# Binding a Helical Face of Superoxide Dismutase, Change by Change

## The surface and the starting binder

The surface that the binder covers is a patch on superoxide dismutase from Bacillaceae, an enzyme that converts superoxide into oxygen and hydrogen peroxide. Two target helices and the loops beside them form the patch, and the binder is a small protein of three helices. No binding has been measured here: every structure and every effect described below is predicted.

Target sequence: MKHWLREQAFHGSGHYLHTIFWFNMTPDSQKRPSGEILNQIETDFGSWQSFKTLFTETAKSVEGDGWAVLLWSPRSGKLVVQSFEKHQLFQLADTIPLLVLDVWEHAYYLQHQNDRTAYINNWWNVVNWKNVNNRLKQAKTVKWDLY

Starting binder sequence: MTAYEIRLIFIKLLVRFKRKGGKNKKLKKAWEKLQDSIEKVEEKSYSKGGGIPDEEKLDKELEKAEKKSVKEMLKELKKEQ

Predicted complex (target, then binder):
Amino acid sequence: MKHWLREQAFHGSGHYLHTIFWFNMTPDSQKRPSGEILNQIETDFGSWQSFKTLFTETAKSVEGDGWAVLLWSPRSGKLVVQSFEKHQLFQLADTIPLLVLDVWEHAYYLQHQNDRTAYINNWWNVVNWKNVNNRLKQAKTVKWDLY
Amino acid sequence: MTAYEIRLIFIKLLVRFKRKGGKNKKLKKAWEKLQDSIEKVEEKSYSKGGGIPDEEKLDKELEKAEKKSVKEMLKELKKEQ
């Protein structure tokens, strides 16, 4: 019973995260966010550079297969950066993924760190900040009372 | 080819198109077809009457769409040489 429920959560989250991942990318991207998502990043992380560094280091530090994720917490009204192990482990409750980076790994190389760093750096150049901004706007329409 | 290798190649291809000004209409159409395929997979999983979707099958459908898009992008890049 519990094993089946874990398998269901794993597969459901995997499809969802991959869908977001692909919509988070575009050939028409800008290197920096603008608008509401930038304002929120500055509020919650201090600066664009501080956020980018935190997210990048989070992605580099994922052990094995996983994700780096920017989440909106309707309960706290804040952005949070987190790593997921695989598809479902360690996600904070009641959060909405906005920007996800698949760092699912490379089980065949001991030198993955250098390849991962290049992958992350290239990925920053193709982030669809319009999509992320629209996801934030939609996420903020969720009203979730503390009690 | 692993899912990681597909994603690495794909991101590199997108970066190259962005550096060339992002003007290749066939590449953008291939990208849009990928997103349409993903959206249709999402619709199929939720429109079939509320059962638990076969997420492993859905993941395989996504991987197939990823591979197809990479092939189309590589084809368009060869034409520019």

One target helix presents H15, H18, T19, F21, W22 and F23, a row that runs from polar histidines to large aromatics. The second presents Y119, N122, W123, N125 and V126. Between them lies a loop with M25, T26, P27, D28 and S29, and D102 and W104 sit at the edge. The patch is therefore greasy in the middle, with polar and charged groups around it.

In the starting model, binder helix 1 lies along the second target helix and the loop, through residues such as I11, L14 and V15. Helix 2 reaches W22 and the loop through W31 and L34, and helix 3 sits near H11 and H15. Each mutant below is compared with the running best, which at first is this starting design.

## L14K + G22K

The mutant L14K + G22K has about the same predicted affinity as the running best, which stays as it is. L14, on helix 1, rests against the target's M25, P27 and V126; K14 makes only marginal contact with N125. G22, in the loop after helix 1, just reaches D28, and K22 holds no lasting contact. The whole binder shifts: F10 leaves W22 for M25 and V126, while R7 gains Y119. These new contacts may offset the lost leucine packing, though the two changes cannot be separated.

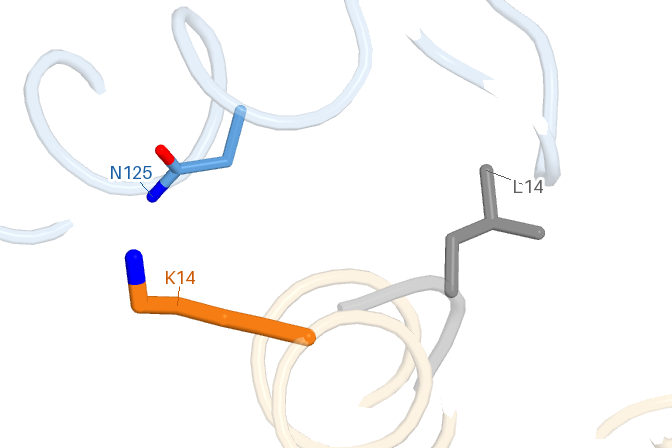
Close-up of L14K, with the old side chain in gray, the new one in orange and the target's N125 in blue; the old binder is laid onto the new pose. Each close-up shows one of several predicted models, with close polar atoms joined by dashes; the text goes by what most predictions agree on, which may be fewer bonds.

## E5F + Q35W

For E5F + Q35W, the predicted effect is neutral, and neither change is kept. E5, on helix 1, lightly touches the target's Y108, and F5 loses even that. On helix 2, Q35 lies against F23, and so does W35. E42 gives up its packing on H15. The larger aromatic at position 35 reaches no additional target residue, which may be why it brings no gain.

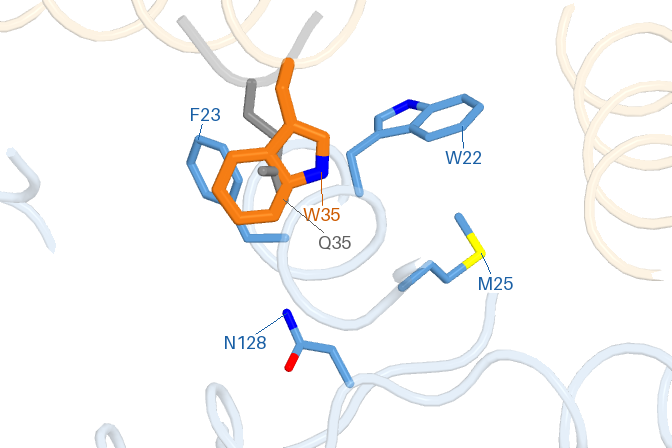
Close-up of Q35W, with the target's W22, F23, M25 and N128.

## R19V

R19V, near the end of helix 1, is expected neither to help nor to hurt, so the running best is unchanged. Neither R19 nor V19 has a stable contact with the target. The one loss is next door, where K18 no longer hydrogen-bonds to S29. A side chain that meets nothing on the target probably has little direct influence on binding.

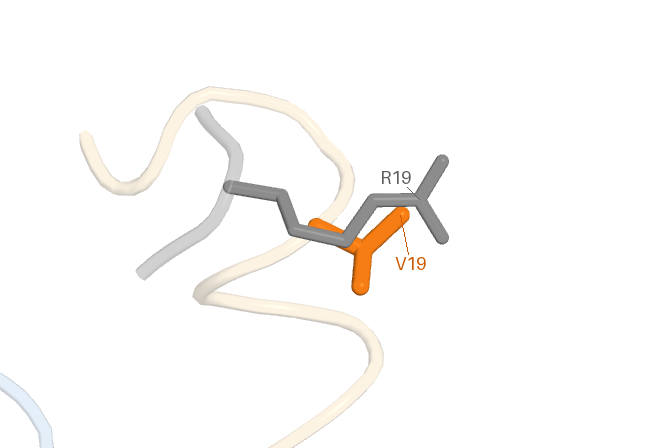
Close-up of R19V, where no target residue is near enough to be drawn.

## L14M

With L14M, predicted affinity holds level, and L14 remains in the running best. Leucine touches M25, P27 and V126 on the target; methionine keeps P27 and V126 and exchanges M25 for T26. Both side chains are apolar and similar in size, which likely explains the even result.

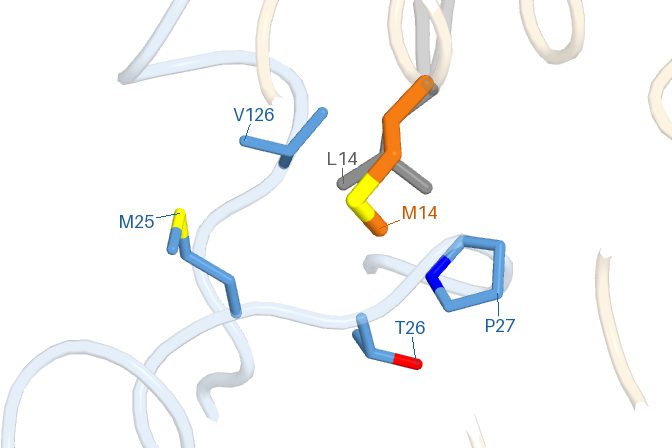
Close-up of L14M, with the target's M25, T26, P27 and V126.

## K18V + L34F

The mutant K18V + L34F is favored by the calculation, and both changes enter the running best. K18, on helix 1, hydrogen-bonds to S29 and to the backbone of S29 and N125. V18 gives up those bonds and lies against P27 and V126 instead. On helix 2, L34 and F34 both pack against W22. Nearby, L14 gains T26, while W31 loses T26, I38 loses W22 and E42 loses H15. Valine's apolar match to P27 and V126 and phenylalanine's aromatic match to W22 are both plausible sources of the gain, and this mutant cannot tell them apart.

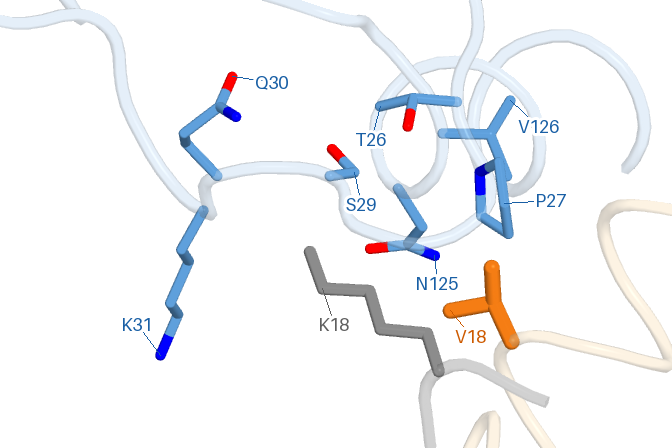
Close-up of K18V, with the target's T26, P27, S29, Q30, K31, N125 and V126.

## R7L

Predicted affinity increases with R7L, a single change on helix 1, and the running best now carries it. In the previous running best, R7 hydrogen-bonds to the target's H18 and packs on H18 and W22. L7 drops H18 and settles against F21, W22 and D102. The likely reason is that an apolar side chain suits the aromatic pair F21 and W22 better than a charged one does.

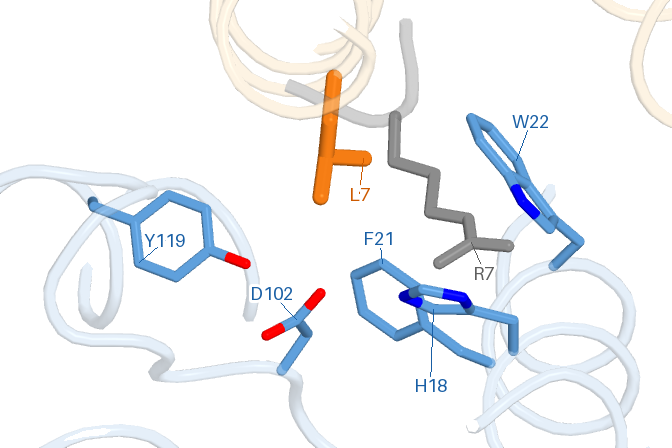
Close-up of R7L, with the target's H18, F21, W22, D102 and Y119.

## I9Q + R19V

I9Q + R19V is expected to help, and both changes are carried forward. Position 9, on helix 1, has no lasting target contact as either isoleucine or glutamine. R19 grazes N122 and N125, whereas V19 packs firmly on N125. V18 also gains S29, while K28 loses its packing on D28 and W31 loses a hydrogen bond to the backbone of M25. R19V alone was neutral in the starting design, but the background has changed since then, so the credit stays undivided. If I9 is exposed to water, a polar glutamine would suit that spot better.

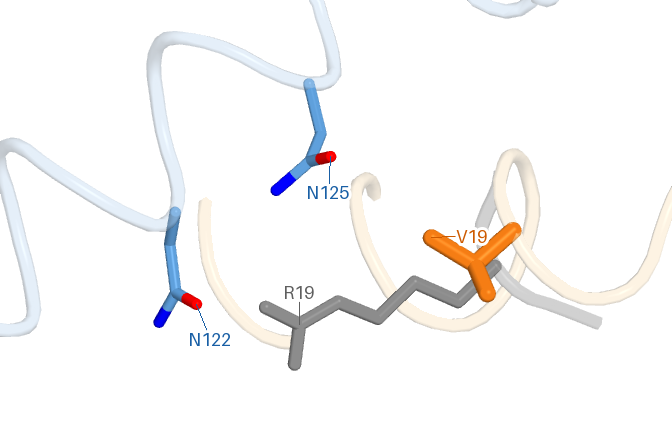
Close-up of R19V in the mutant I9Q + R19V, with the target's N122 and N125.

## F10I + V18T

The predicted effect of F10I + V18T is negative, and the running best keeps F10 and V18. On helix 1, I10 still packs on W22, as F10 does. V18 sits against P27, S29 and V126, but T18 makes only slight contact with that region. W31 gains W22 and a hydrogen bond to the backbone of M25, Y4 gains Y109, and V70 on helix 3 loses W22. Threonine's added polarity may fit P27 and V126 poorly, although the loss of an aromatic ring at position 10 could matter as much.

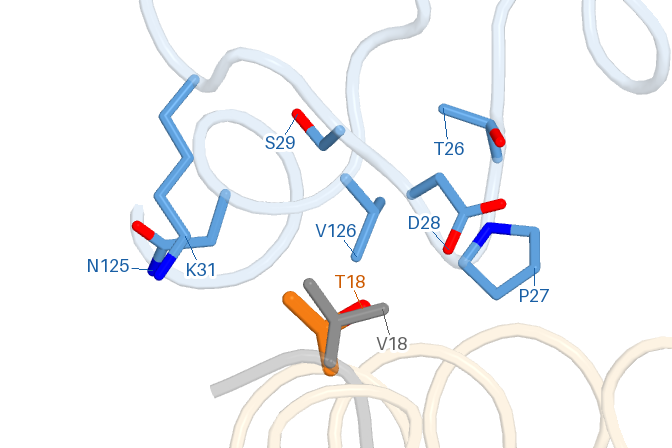
Close-up of V18T, with the target's T26, P27, D28, S29, K31, N125 and V126.

## L8K + V15I

L8K + V15I is disfavored by the calculation, and neither change is kept. Both sit on helix 1. L8 lies against Y119, while K8 moves to Y109. V15 touches N122, N125 and V126; I15 gives up N125 and adds Y119 and W123. Elsewhere, L7 loses F21, L14 loses V126 and V18 loses S29, while K28 gains D28. Isoleucine's larger size may push neighboring side chains out of place, but the lysine at position 8 is an equally open suspect.

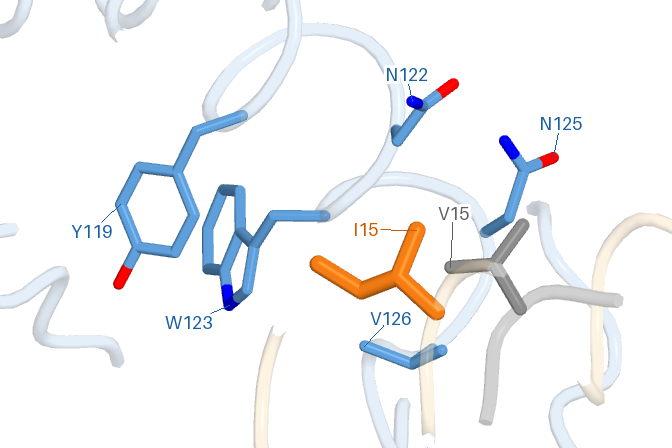
Close-up of V15I, with the target's Y119, N122, W123, N125 and V126.

## L77Y

L77Y, near the end of helix 3, is expected to hurt badly, and the running best stays put. Neither L77 nor Y77 has a stable contact with the target. Elsewhere V18 loses S29 and V70 loses W22, yet K28 gains D28, and W31 and Q35 each gain a hydrogen bond to the target's backbone. This mixed picture does not explain so large a drop.

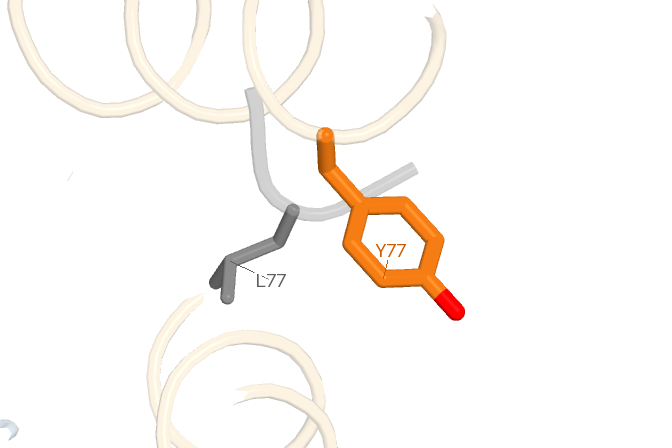
Close-up of L77Y, where no target residue is near enough to be drawn.

## F10K + Y46K

With F10K + Y46K, predicted affinity decreases sharply, and both changes are dropped. K10, on helix 1, still touches W22, as F10 does. On helix 2, Y46 skims H15, and K46 makes no lasting contact. L8 loses Y119 and V18 loses S29, while W31 trades T26 for W22. A charged lysine is probably a poorer partner for W22 than an aromatic ring, though Y46K changes at the same time.

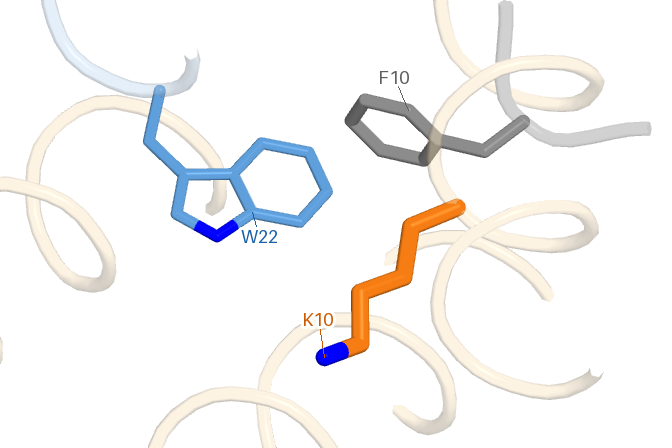
Close-up of F10K, with the target's W22.

## L8I + D59L

The calculation sees no real difference for L8I + D59L, and the running best remains as it was. I8 packs on Y109 where L8 packs on Y119. On helix 3, D59 hydrogen-bonds to H11 and packs on H11 and H15, whereas L59 merely brushes that area. Helix 2 gains some contacts: Q35 hydrogen-bonds to the backbone of W22, I38 reaches W22 and E42 reaches H15. These may make up for the weaker contact at position 59.

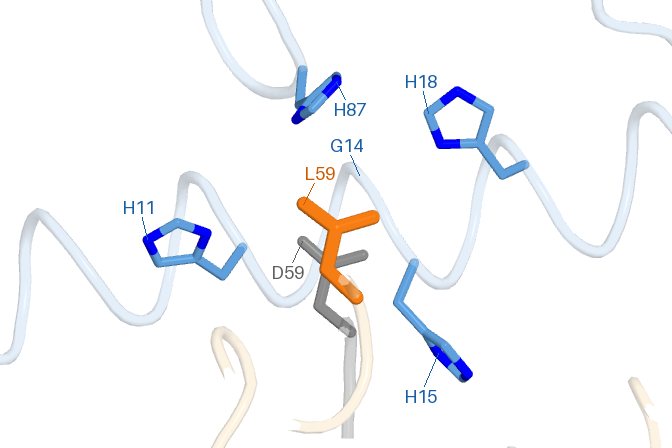
Close-up of D59L, with the target's H11, G14, H15, H18 and H87.

## E56Q + D59Y

E56Q + D59Y, both on helix 3, leaves predicted affinity about where it was, and neither change is adopted. E56 packs on H11, while Q56 has only a faint contact with Q8. D59 loses its hydrogen bond to H11, and Y59 keeps packing on H15. As with D59L, the lost hydrogen bond comes at no visible net cost, perhaps because this polar edge contributes little.

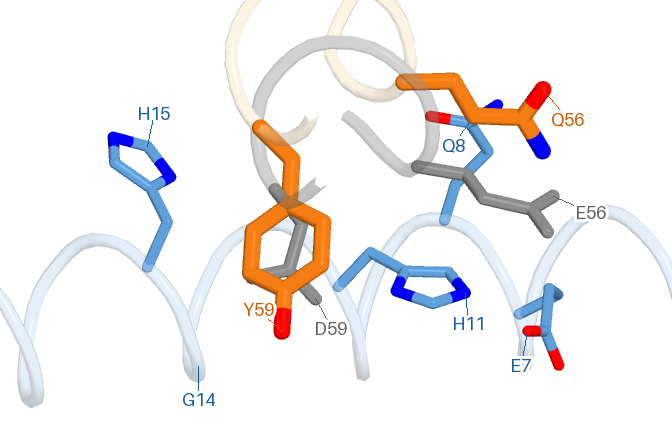
Close-up of D59Y and E56Q, with the target's E7, Q8, H11, G14 and H15.

## L8A

L8A is predicted to be neutral, and L8 stays in the running best. The leucine packs on Y119, and the much smaller alanine packs on Y109. Since so much side chain can go without a predicted penalty, position 8 probably adds little to binding.

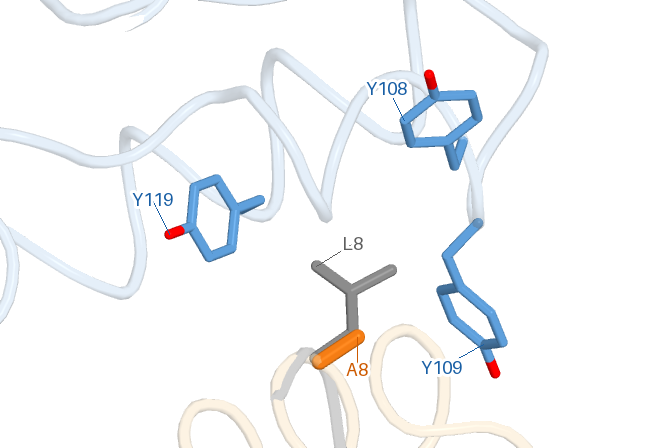
Close-up of L8A, with the target's Y108, Y109 and Y119.

## K28R + F34Y

The predicted effect of K28R + F34Y is strongly negative, and the running best keeps K28 and F34. Both changes are on helix 2. R28 keeps the salt bridge to D28 and packs on it as well. Y34 still lies against W22, as F34 does. W31 gains a hydrogen bond to the backbone of M25, and V18 loses S29. Because K28R preserves the charge, the hydroxyl that tyrosine brings close to W22 is the likelier problem, but no mutant tests it alone.

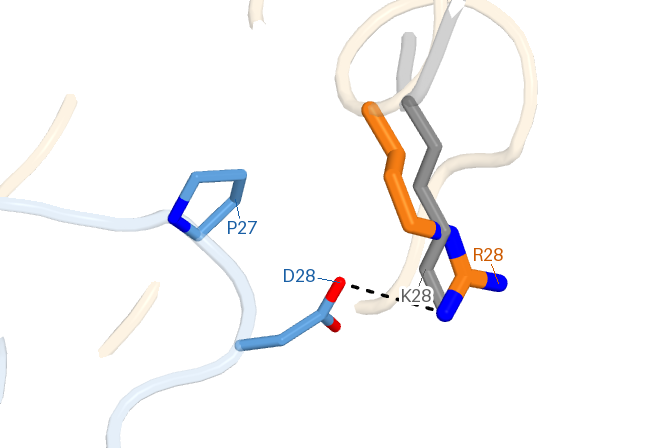
Close-up of K28R, with the target's P27 and D28.

## E43D

E43D, on helix 2, is expected to make no difference, and E43 is retained. Neither side chain has a stable contact with the target. Both are acidic and they differ little in size, which fits the flat result.

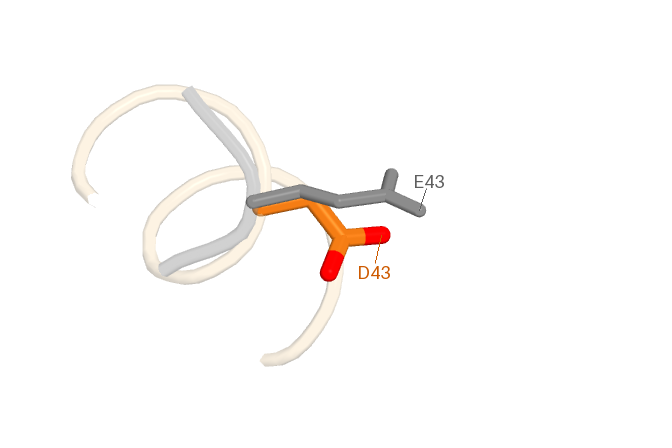
Close-up of E43D, where no target residue is near enough to be drawn.

## L62N

L62N, on helix 3, is favored by the calculation and joins the running best. L62 packs on the target's H15, while N62 holds no lasting contact. The pose shifts: I11 gains N122 and W123, and K28 gains D28, while V18 loses V126, I38 loses F23 and L58 loses H15. Polar asparagine may simply be more at ease than leucine beside a histidine and water, though the contacts do not settle the matter.

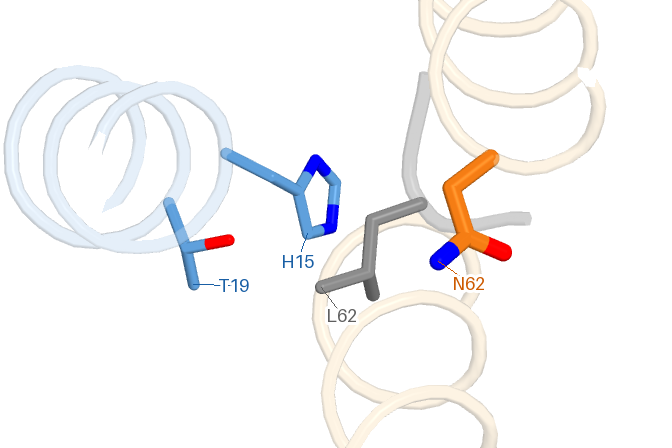
Close-up of L62N, with the target's H15 and T19.

## K12L

K12L, on helix 1, is expected to hurt badly, and the running best keeps K12. The lysine only skims N122, whereas L12 packs on it. V18 also regains V126, and I38 regains F23. The mutant thus gains contacts and still falls far behind, so the contacts do not explain the result. One possible reason is that an apolar leucine is poorly matched to a polar asparagine.

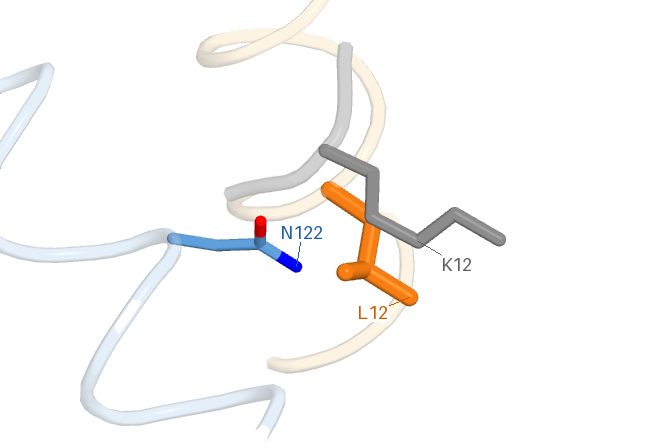
Close-up of K12L, with the target's N122.

## The final design

The best design overall is the running best as L62N leaves it, carrying K18V, L34F, R7L, I9Q, R19V and L62N. Its predicted affinity is far higher than that of the starting design, and its pose is predicted with confidence.

Final binder sequence: MTAYEILLQFIKLLVRFVVKGGKNKKLKKAWEKFQDSIEKVEEKSYSKGGGIPDEEKLDKENEKAEKKSVKEMLKELKKEQ

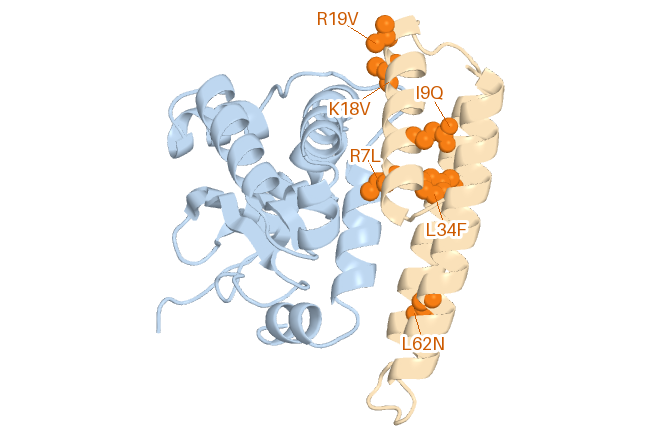
The whole final complex, with the target in pale blue, the binder in pale orange and the side chains that differ from the start as orange spheres.

## What this target wants from a binder

The predictions favor an apolar helix 1 against the target's aromatic and loop residues. Position 7 gives the clearest lesson: leucine beats arginine there as a single change, and in the final model it touches F21, W22, W104 and Y119. At position 18, valine appears in a mutant that gains and threonine in one that loses, which suits the apolar P27 and V126, although other changes came along both times. Position 14 accepts leucine or methionine equally, and even lysine, paired with G22K, costs nothing visible.

W22 is the center of the site, and the predictions favor aromatic partners for it. Phenylalanine at positions 10 and 34 belongs to the best design, and the mutants that replace either one all fare worse. Each of those mutants carries a second change, so this preference is likely rather than proven.

At the rim, polar and charged side chains have a place. K28 pairs with D28, and E66 hydrogen-bonds to H15, H18 and W22 in the final model. Asparagine is favored over leucine at position 62, near H15. Lysine is strongly favored over leucine at position 12, near N122.

Some positions are forgiving. Position 8 tolerates alanine, and position 59 tolerates leucine or tyrosine in paired mutants, so neither looks like a place to seek large gains.

What the predictions advise against is a charged residue facing F21 and W22 at position 7, added polarity beside W22 or P27, and leucine at position 12. They also warn against judging a change by its contacts alone: K12L gains contacts and L77Y touches nothing, yet both are predicted to weaken binding greatly.